# Editing a nanobody against an archaeal exosome protein

The target is an exosome protein from Candidatus Hadarchaeia.

Target sequence: MEFPFRSAAVSVHAHATEDENRVLEALKAILPEGIEIRRSGLKGHYGNQITSFEARMSREPVLREFWRRIVAKLRTGGLEKLRERVLTGVDDSCHLYLRFDKQIACGGELVHTTSGDSIHVKFKVSVFPAKRGKAIELVEKFVKEGQKDEGKTKIYRF

Starting nanobody, numbered sequentially along the chain: QVQLQESGGGLVQPGGSLRLSCAASGFTFSSFVMSWVRQAPGEGREWVSGITGSTRTTDYADSVKGRFTIARDNVKNTLYLLMDSLKSDDTAVYYCAKEPMPNSDGFLLIFDSWGQGTQVTVSS

Predicted structure:
């Protein structure tokens, strides 16, 4: 099965009132070992400090490990919700956008959300020509086949 | 490939006006929150103003409210910042910045793409 992504970016912000280390640890938990996390700061609306964390990945072994870590942390039924998100979450530039609840992620699980206060994941889908419909087909096939490829077990879980 | 190119900076006297532009390409411009962010010499980056995609909801940092106006042209894929009543404190490099997620109804103040910046210098 061809791996469908050629790059990924993940980002999250920490409000001045949040425990920045807790947010950072939630991000680290889904990132492969050795990935550089870029911390940046910005003065916001009222001069308040906003911290953001960002990581980018472009090598296939790293992207495969990133995907594996995301899937491993999905709450029960999360793979089926991910398949549903593929239908609406791919744009005309063939990027797949996923949002995970930041507070639940701080507790060790990933749950899809529509909230802006989330962990933001963007995958660039590897398709040619760059057609949204082809990108959706490729990602959906990959997710479906990945469910069947669970290492020691053939049991499909949702 | 996302590309953002700022223009319109320059030298201006206190009380003067400038109009900054940012030409955008490589993404569906109308789907993303866009912002202006500035950086004065020796200082950190400061968010100036943002505008949401199709709804064009705007917001401003307190330091520029009432003096600056953000706008976008979703047909020409261009972001604007109209700056009036400029002060020496407005001297900075001004960056056009794109938020990473489409179809947001608010401002995240996280940016995945930046332009090269355009220098604005306000001096007497």
């Amino acid at each position: 099965m061809e791996f469908p992504f050629r790059s990924a970016a993940v980002s999250v912000h920490a409000h001045a009132t949040e425990d920045e280390n807790r947010v950072l640890e939630a991000l680290k938990a889904i990132l492969p070992e050795g990935i550089e996390i870029r911390r940046s700061g910005l003065k916001g609306h009222y001069g308040n400090q906003i911290t953001s964390f960002e990581a980018r990945m472009s090598r296939e072994p790293v992207l495969r490990e990133f995907w594996r870590r995301i899937v491993a942390k999905l709450r029960t039924g999360g793979l089926e919700k991910l398949r549903e998100r593929v239908l609406t979450g791919v744009d005309d530039s063939c990027h797949l956008y996923l949002r995970f609840d930041k507070q639940i992620a701080c507790g060790g699980e990933l749950v899809h959300t529509t909230s802006g206060d989330s962990i933001h994941v963007k995958f660039k889908v590897s398709v040619f020509p760059a057609k949204r419909g082809k990108a959706i087909e490729l990602v959906e096939k990959f997710v479906k086949e990945g469910q069947k490829d669970e290492g020691k077990t053939k049991i499909y879980r949702f | 490939q996302v590309q953002l190119q700022e223009s319109g900076g320059g030298l201006v006297q206190p009380g003067g006006s400038l109009r900054l532009s940012c030409a955008a390409s490589g993404f569906t411009f109308s789907s993303f929150v866009m912002s202006w962010v500035r950086q004065a010499p020796g200082e950190g980056r400061e968010w100036v103003s943002g505008i949401t995609g199709s709804t064009r909801t705007t917001d401003y940092a307190d330091s520029v409210k009432g003096r600056f106006t953000i706008a976008r042209d979703n047909v020409k894929n261009t972001l604007y910042l109209l700056m009036d009543s400029l002060k020496s404190d407005d001297t900075a490099v001004y960056y056009c910045a794109k938020e990473p997620m489409p179809n947001s109804d608010g401002f995240l103040l996280i940016f995945d793409s930046w332009g090269q910046g355009t220098q604005v210098t306000v001096s007497s």

All structures and effects on binding here are computed estimates, untested by experiment.

## The CDR3 loop and the target's strands

Q: The first mutant changes the binder's methionine 101 to phenylalanine, leucine 108 to serine and isoleucine 110 to leucine. On the target, Met101 touches Tyr97, Arg99 and His120; Leu108 touches Gly116 and His120; and Ile110 touches Val12, His13 and Ser52. Gain, loss or wash?

A: A predicted loss. Phe101 adds target Leu98, Ser108 trades His120 for a backbone hydrogen bond to His13, and Leu110 trades Ser52 for His120. Binder Pro102 loses its backbone bond to target Arg99, which may contribute.

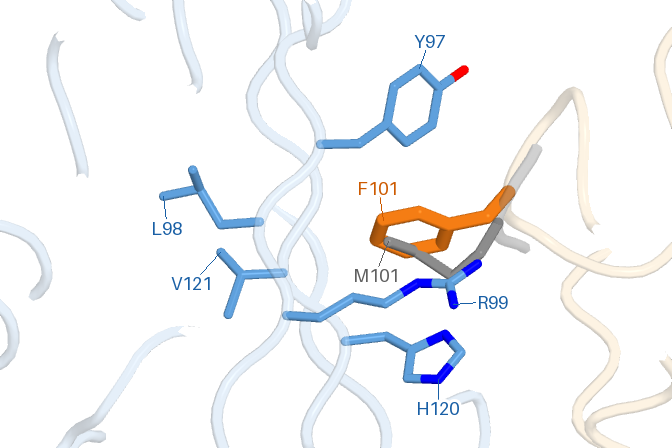
Methionine 101 to phenylalanine, old side chain gray and new orange, with target residues including Tyr97, Arg99 and His120 in blue. Here and below, any dashes link polar atoms that lie close in one sampled model; a bond that most other predictions lack is treated as absent in the text.

Q: Binder Pro100 only grazes target Ser11, Tyr97, His120 and Lys122. How would you tag proline 100 to aspartate: better, worse or tie?

A: Far better, by prediction, and this becomes the incumbent, our best design so far. Asp100 rests against target His120 and hydrogen-bonds to it, suggesting that a short carboxylate suits this histidine. Binder Asn103 and the Leu109 backbone also gain bonds to target Arg99 and His13, respectively.

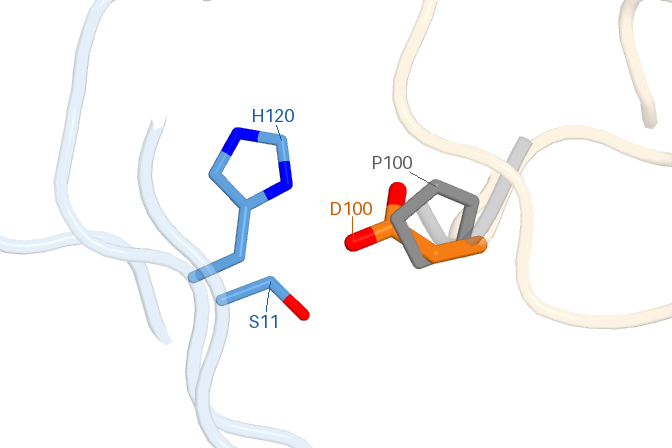
Proline 100 to aspartate, beside target Ser11 and His120.

Q: Now take aspartate 100 to tyrosine, proline 102 to tyrosine and asparagine 103 to aspartate. The old residues engage target His120, Tyr97 and Arg99, respectively. A help, a hindrance or neither?

A: A major predicted hindrance. The binder cannot be placed reliably, leaving no contacts to interpret. Two added aromatic rings might crowd the loop.

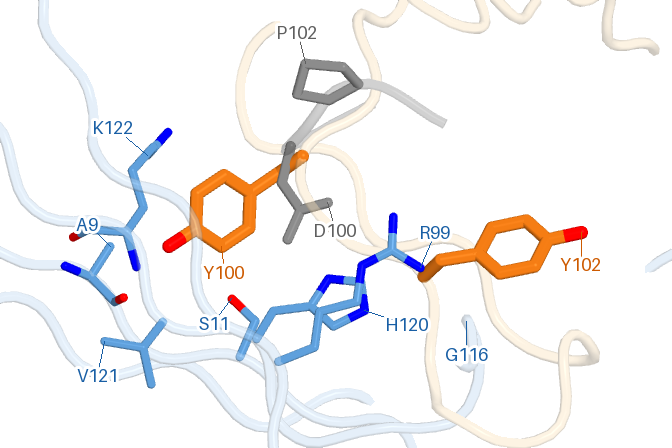
Proline 102 and aspartate 100 to tyrosine, overlaid on the earlier pose near target Ser11, Arg99 and His120.

Q: Binder Asp100 bonds to target His120, while Asp105 and Gly106 have no steady partners. Your verdict on aspartate 100 to proline, aspartate 105 to asparagine and glycine 106 to serine?

A: Strongly detrimental in the model. Asn105 finds no partner, and Ser106 merely brushes target Gly116. The hydrogen bonds that arrive with Asp100 disappear, making the return to proline the likeliest cause.

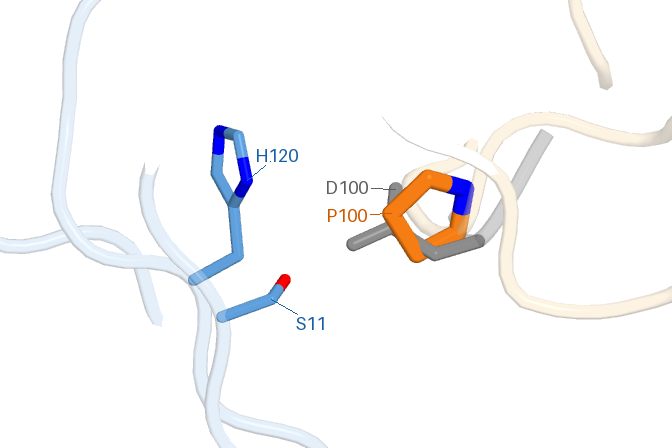
Aspartate 100 to proline, beside target Ser11 and His120.

Q: Gly26 in CDR1 has no stable contact, binder Leu109 bonds through its backbone to target His13, and binder Asp112 forms a salt bridge with target Lys122. Would glycine 26 to tyrosine, leucine 109 to glycine and aspartate 112 to glutamate be a step backward?

A: Yes, predicted binding worsens. Tyr26 stays unengaged and Glu112 keeps the bridge, but Gly109 loses the His13 bond. Glycine's flexibility may loosen the loop.

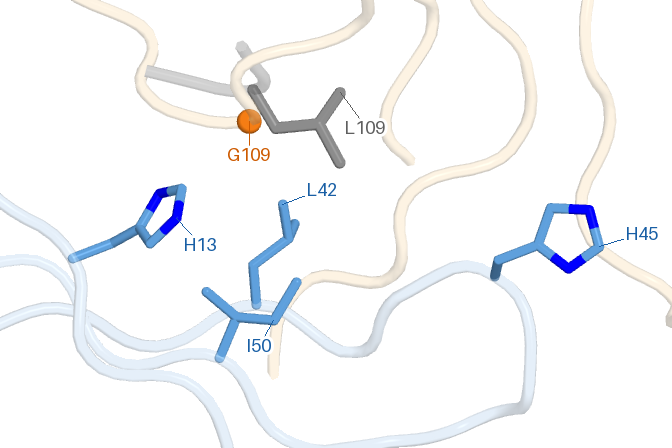
Leucine 109 to glycine, near target His13, Leu42 and Ile50.

Q: Binder Ser104 and Phe107 lack steady contacts, while Ile110 lies against target His13 and His120. Try serine 104 to glutamine, phenylalanine 107 to proline and isoleucine 110 to leucine: gain, loss or wash?

A: A predicted gain, and all three edits join the incumbent. Leu110 adds target Ser11 and Val12, while Gln104 and Pro107 remain unengaged. Binder Asp100 gains a bond to Ser11, and Leu109 meets target Leu42, although Asn103 releases Arg99. Leucine may fit better, or proline may shape the loop; their effects cannot be separated.

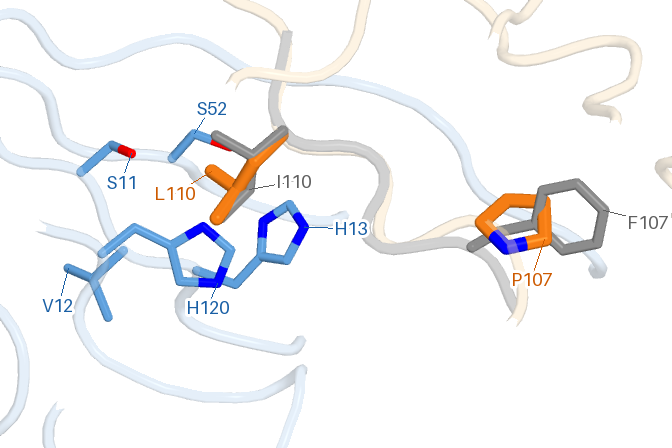
Isoleucine 110 to leucine and phenylalanine 107 to proline, with target Ser11, Val12, His13 and His120.

## Polar contacts at target Lys122 and His120

Q: Binder Asp112 pairs with target Lys122 and bonds through its backbone to target Arg56. Would you call aspartate 112 to tyrosine a help, a hindrance or neither?

A: A large hindrance, as computed. Tyr112 leans on both residues, but the salt bridge and backbone bond vanish, as does binder Leu109's bond to target His13. Aromatic contact seems a poor substitute for these polar links.

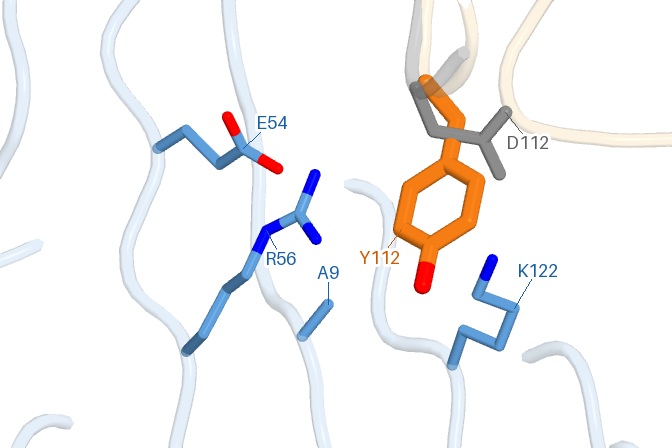
Aspartate 112 to tyrosine, near target Arg56 and Lys122.

Q: Binder Asp100 now bonds to both Ser11 and His120 of the target. Verdict on aspartate 100 to glutamine?

A: Detrimental, by prediction. Gln100 keeps only the Ser11 bond, and binder Pro102 loses its backbone bond to target Arg99. The longer, neutral amide probably fits His120 less well.

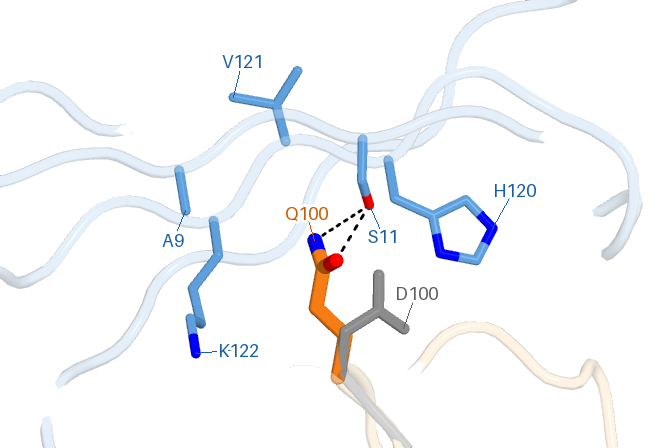
Aspartate 100 to glutamine, near target Ser11, His120 and Lys122.

## The surfaces around target Val12 and Tyr97

Q: Consider methionine 101 to valine, leucine 110 to aspartate and aspartate 112 to glutamate. On the target, Met101 covers Tyr97, Arg99 and His120; Leu110 covers Ser11, Val12, His13 and His120; and Asp112 holds Arg56 and Lys122. A step backward?

A: Yes, a long one in the prediction, with no dependable binding arrangement. Burying a charge in place of Leu110 could be costly, though no edit is isolated.

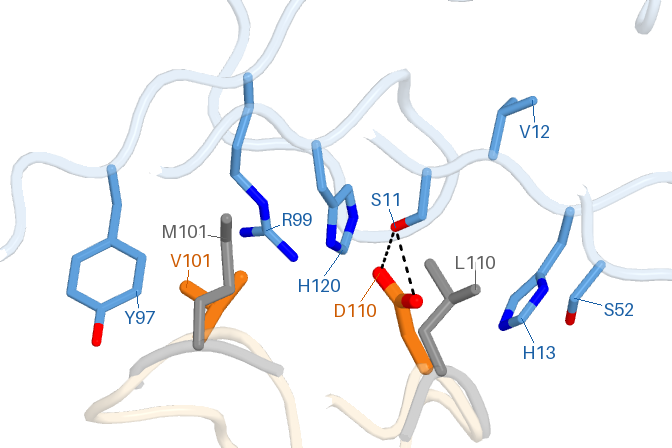
Leucine 110 to aspartate and methionine 101 to valine, with target Val12, His13, Tyr97 and His120.

Q: Phe32 in CDR1 skims target Tyr97, and binder Met101 and Leu110 sit as just described. Change phenylalanine 32 to leucine, methionine 101 to tyrosine and leucine 110 to glutamine: gain, loss or wash?

A: A heavy predicted loss. The complex is too uncertain to show why, though bulk at 101 and polarity at 110 are plausible causes.

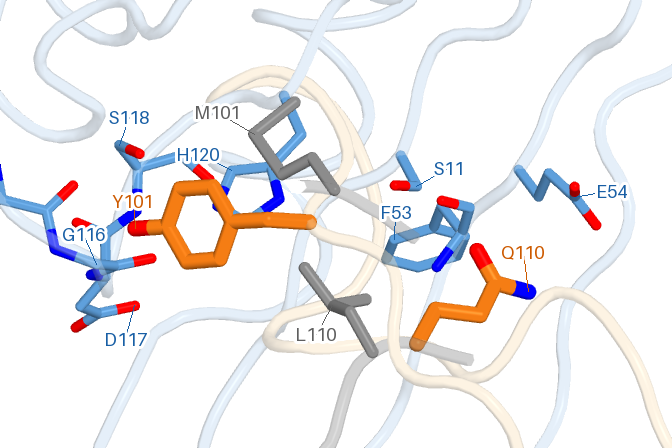
Methionine 101 to tyrosine and leucine 110 to glutamine, overlaid on the earlier pose near target Ser11, Gly116 and His120.

## CDR2 and CDR3, from target His45 to Arg99

Q: Asp59 in CDR2 bonds to target His45, Asp100 to target Ser11 and His120, and Asp112 to target Arg56 and Lys122. Is aspartate 59 to tyrosine, with aspartate 100 to serine and aspartate 112 to glutamine, better, worse or a tie?

A: Far worse, as modelled. Tyr59 releases His45, Ser100 bonds only to His120, and Gln112 replaces the Lys122 salt bridge with a hydrogen bond. These losses probably add up.

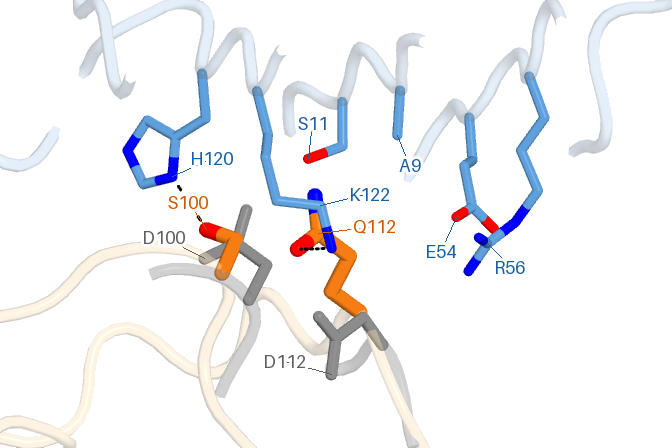
Aspartate 100 to serine and aspartate 112 to glutamine, with target Ser11, Arg56, His120 and Lys122.

Q: Binder Met101 and Pro102 both engage target Tyr97 and Arg99, Met101 also reaching His120, while Gln104 has no steady partner. Do methionine 101 to phenylalanine, proline 102 to tyrosine and glutamine 104 to methionine help, hinder or neither?

A: They greatly hinder predicted binding, and no trustworthy placement emerges. Every mutant with an aromatic ring at 101 or 102 has lost ground, suggesting limited room, though always alongside other edits.

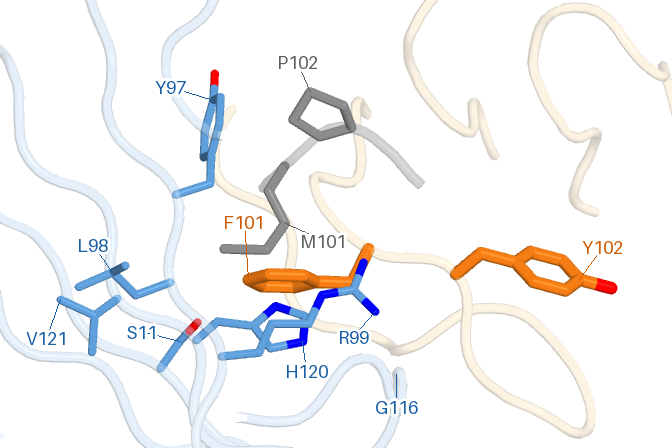
Methionine 101 to phenylalanine and proline 102 to tyrosine, overlaid on the earlier pose near target Tyr97, Arg99 and His120.

Q: On the target, Asp100 holds Ser11 and His120, Pro102 meets Tyr97 and Arg99, and Leu109 meets His13 and Leu42. Verdict on aspartate 100 to tyrosine, proline 102 to valine and leucine 109 to valine?

A: Strongly detrimental, by prediction, with the binder's position unresolved. Losing Asp100 is a reasonable suspect, given the single edits there.

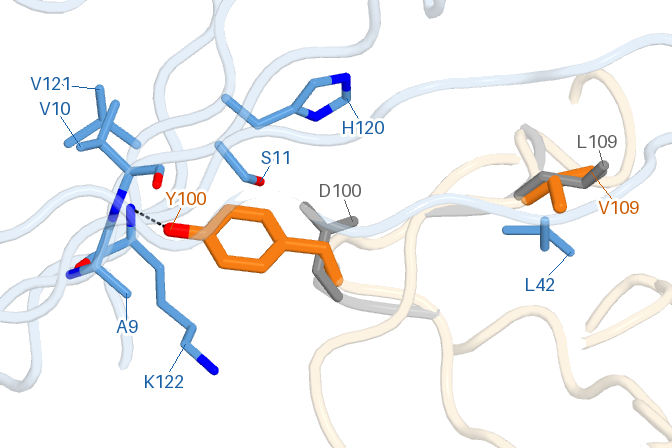
Aspartate 100 to tyrosine and leucine 109 to valine, with target Ser11, Leu42 and His120.

Q: Binder Leu109 rests on target Leu42, its backbone bonded to target His13. Would leucine 109 to glycine alone be a step backward?

A: Yes, expected binding weakens. Gly109 loses the bond and only brushes target Leu42 and Ser52. Leucine likely supplies both hydrophobic contact and a steadier backbone.

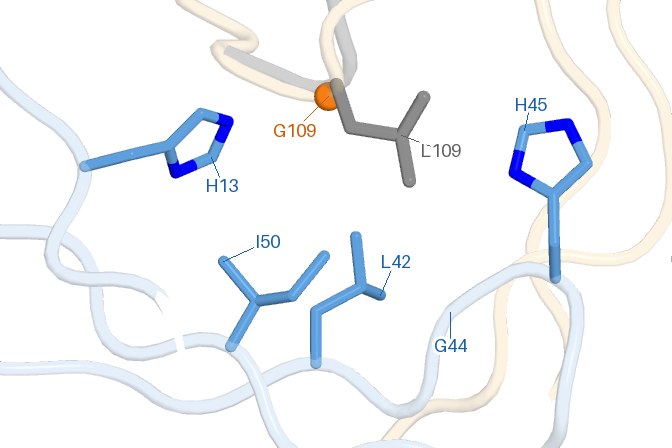
Leucine 109 to glycine, beside target His13, Leu42 and His45.

Q: Binder Met101 lies across target Tyr97, Arg99 and His120. A quick check on methionine 101 to glutamine: gain, loss or wash?

A: A predicted wash, so methionine stays. Gln101 still touches Tyr97 and His120, and hydrogen-bonds to Arg99 and the target backbone at Leu98 and Val121. Those bonds may just repay the cost of stripping water from the amide.

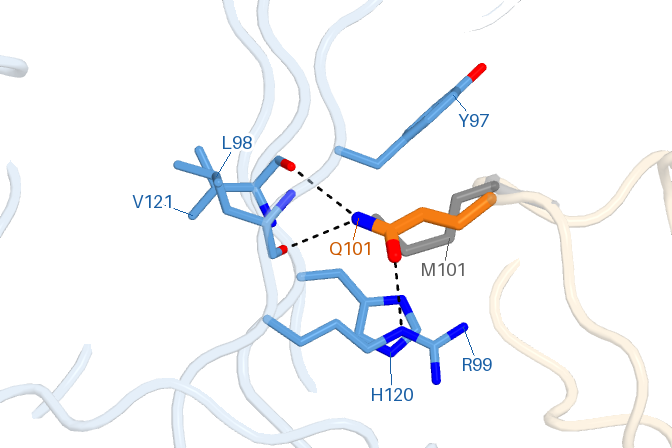
Methionine 101 to glutamine, among target Tyr97, Leu98, Arg99, His120 and Val121.

Q: Binder Asp100 holds target Ser11 and His120, Asp105 is unengaged, and Leu109 meets target His13 and Leu42. How would you tag aspartate 100 to isoleucine, aspartate 105 to tyrosine and leucine 109 to aspartate: better, worse or tie?

A: Far worse in the model. Ile100 touches His120 but loses both hydrogen bonds, and Tyr105 finds no partner. Asp109 gains bonds to target His45, while binder Asp59 loses its own and framework Val37 and Trp47 leave target Leu42. The new contacts may displace more useful ones.

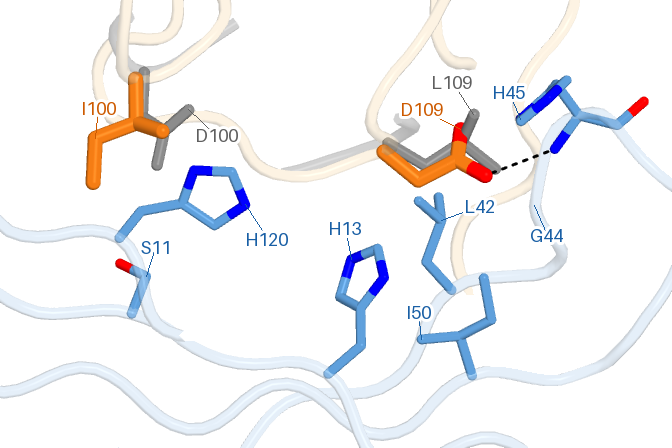
Leucine 109 to aspartate and aspartate 100 to isoleucine, with target His13, Leu42, His45 and His120.

## The whole interface

The best design carries proline 100 to aspartate, serine 104 to glutamine, phenylalanine 107 to proline and isoleucine 110 to leucine. It is predicted to bind far better than the start, with a confidently modelled interface.

Final sequence: QVQLQESGGGLVQPGGSLRLSCAASGFTFSSFVMSWVRQAPGEGREWVSGITGSTRTTDYADSVKGRFTIARDNVKNTLYLLMDSLKSDDTAVYYCAKEDMPNQDGPLLLFDSWGQGTQVTVSS

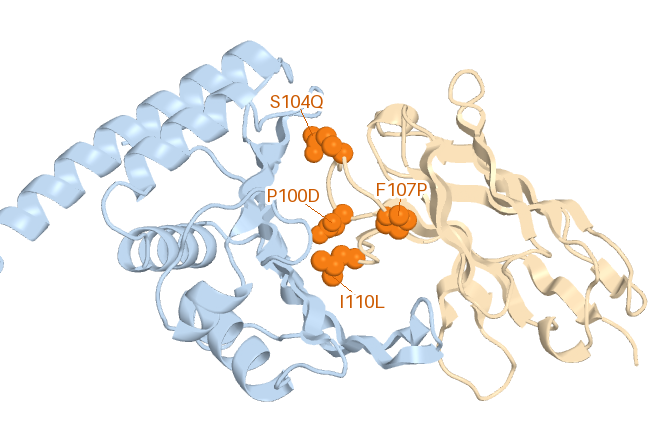
The final complex, target pale blue and binder pale orange, with side chains that differ from the start as orange spheres.

The predictions favor two acidic anchors on the binder: Asp100 for target Ser11 and His120, and Asp112 for target Lys122. Between them, they favor leucine at 109 against target Leu42 and, less certainly, at 110 against target Ser11, Val12 and His13. Position 101 accepts methionine or glutamine, both long and flexible, with Pro102 alongside at target Tyr97 and Arg99.

Outside CDR3, binder Val37, Arg45, Glu46, Trp47, Asp59 and Asp62 hold the target's Leu42 to Tyr46 stretch, though none is tested alone. The predictions argue against giving up either acidic anchor or placing glycine at 109. On the weaker evidence of combined edits, they also disfavor aromatic rings at 101 or 102 and polar side chains at 110.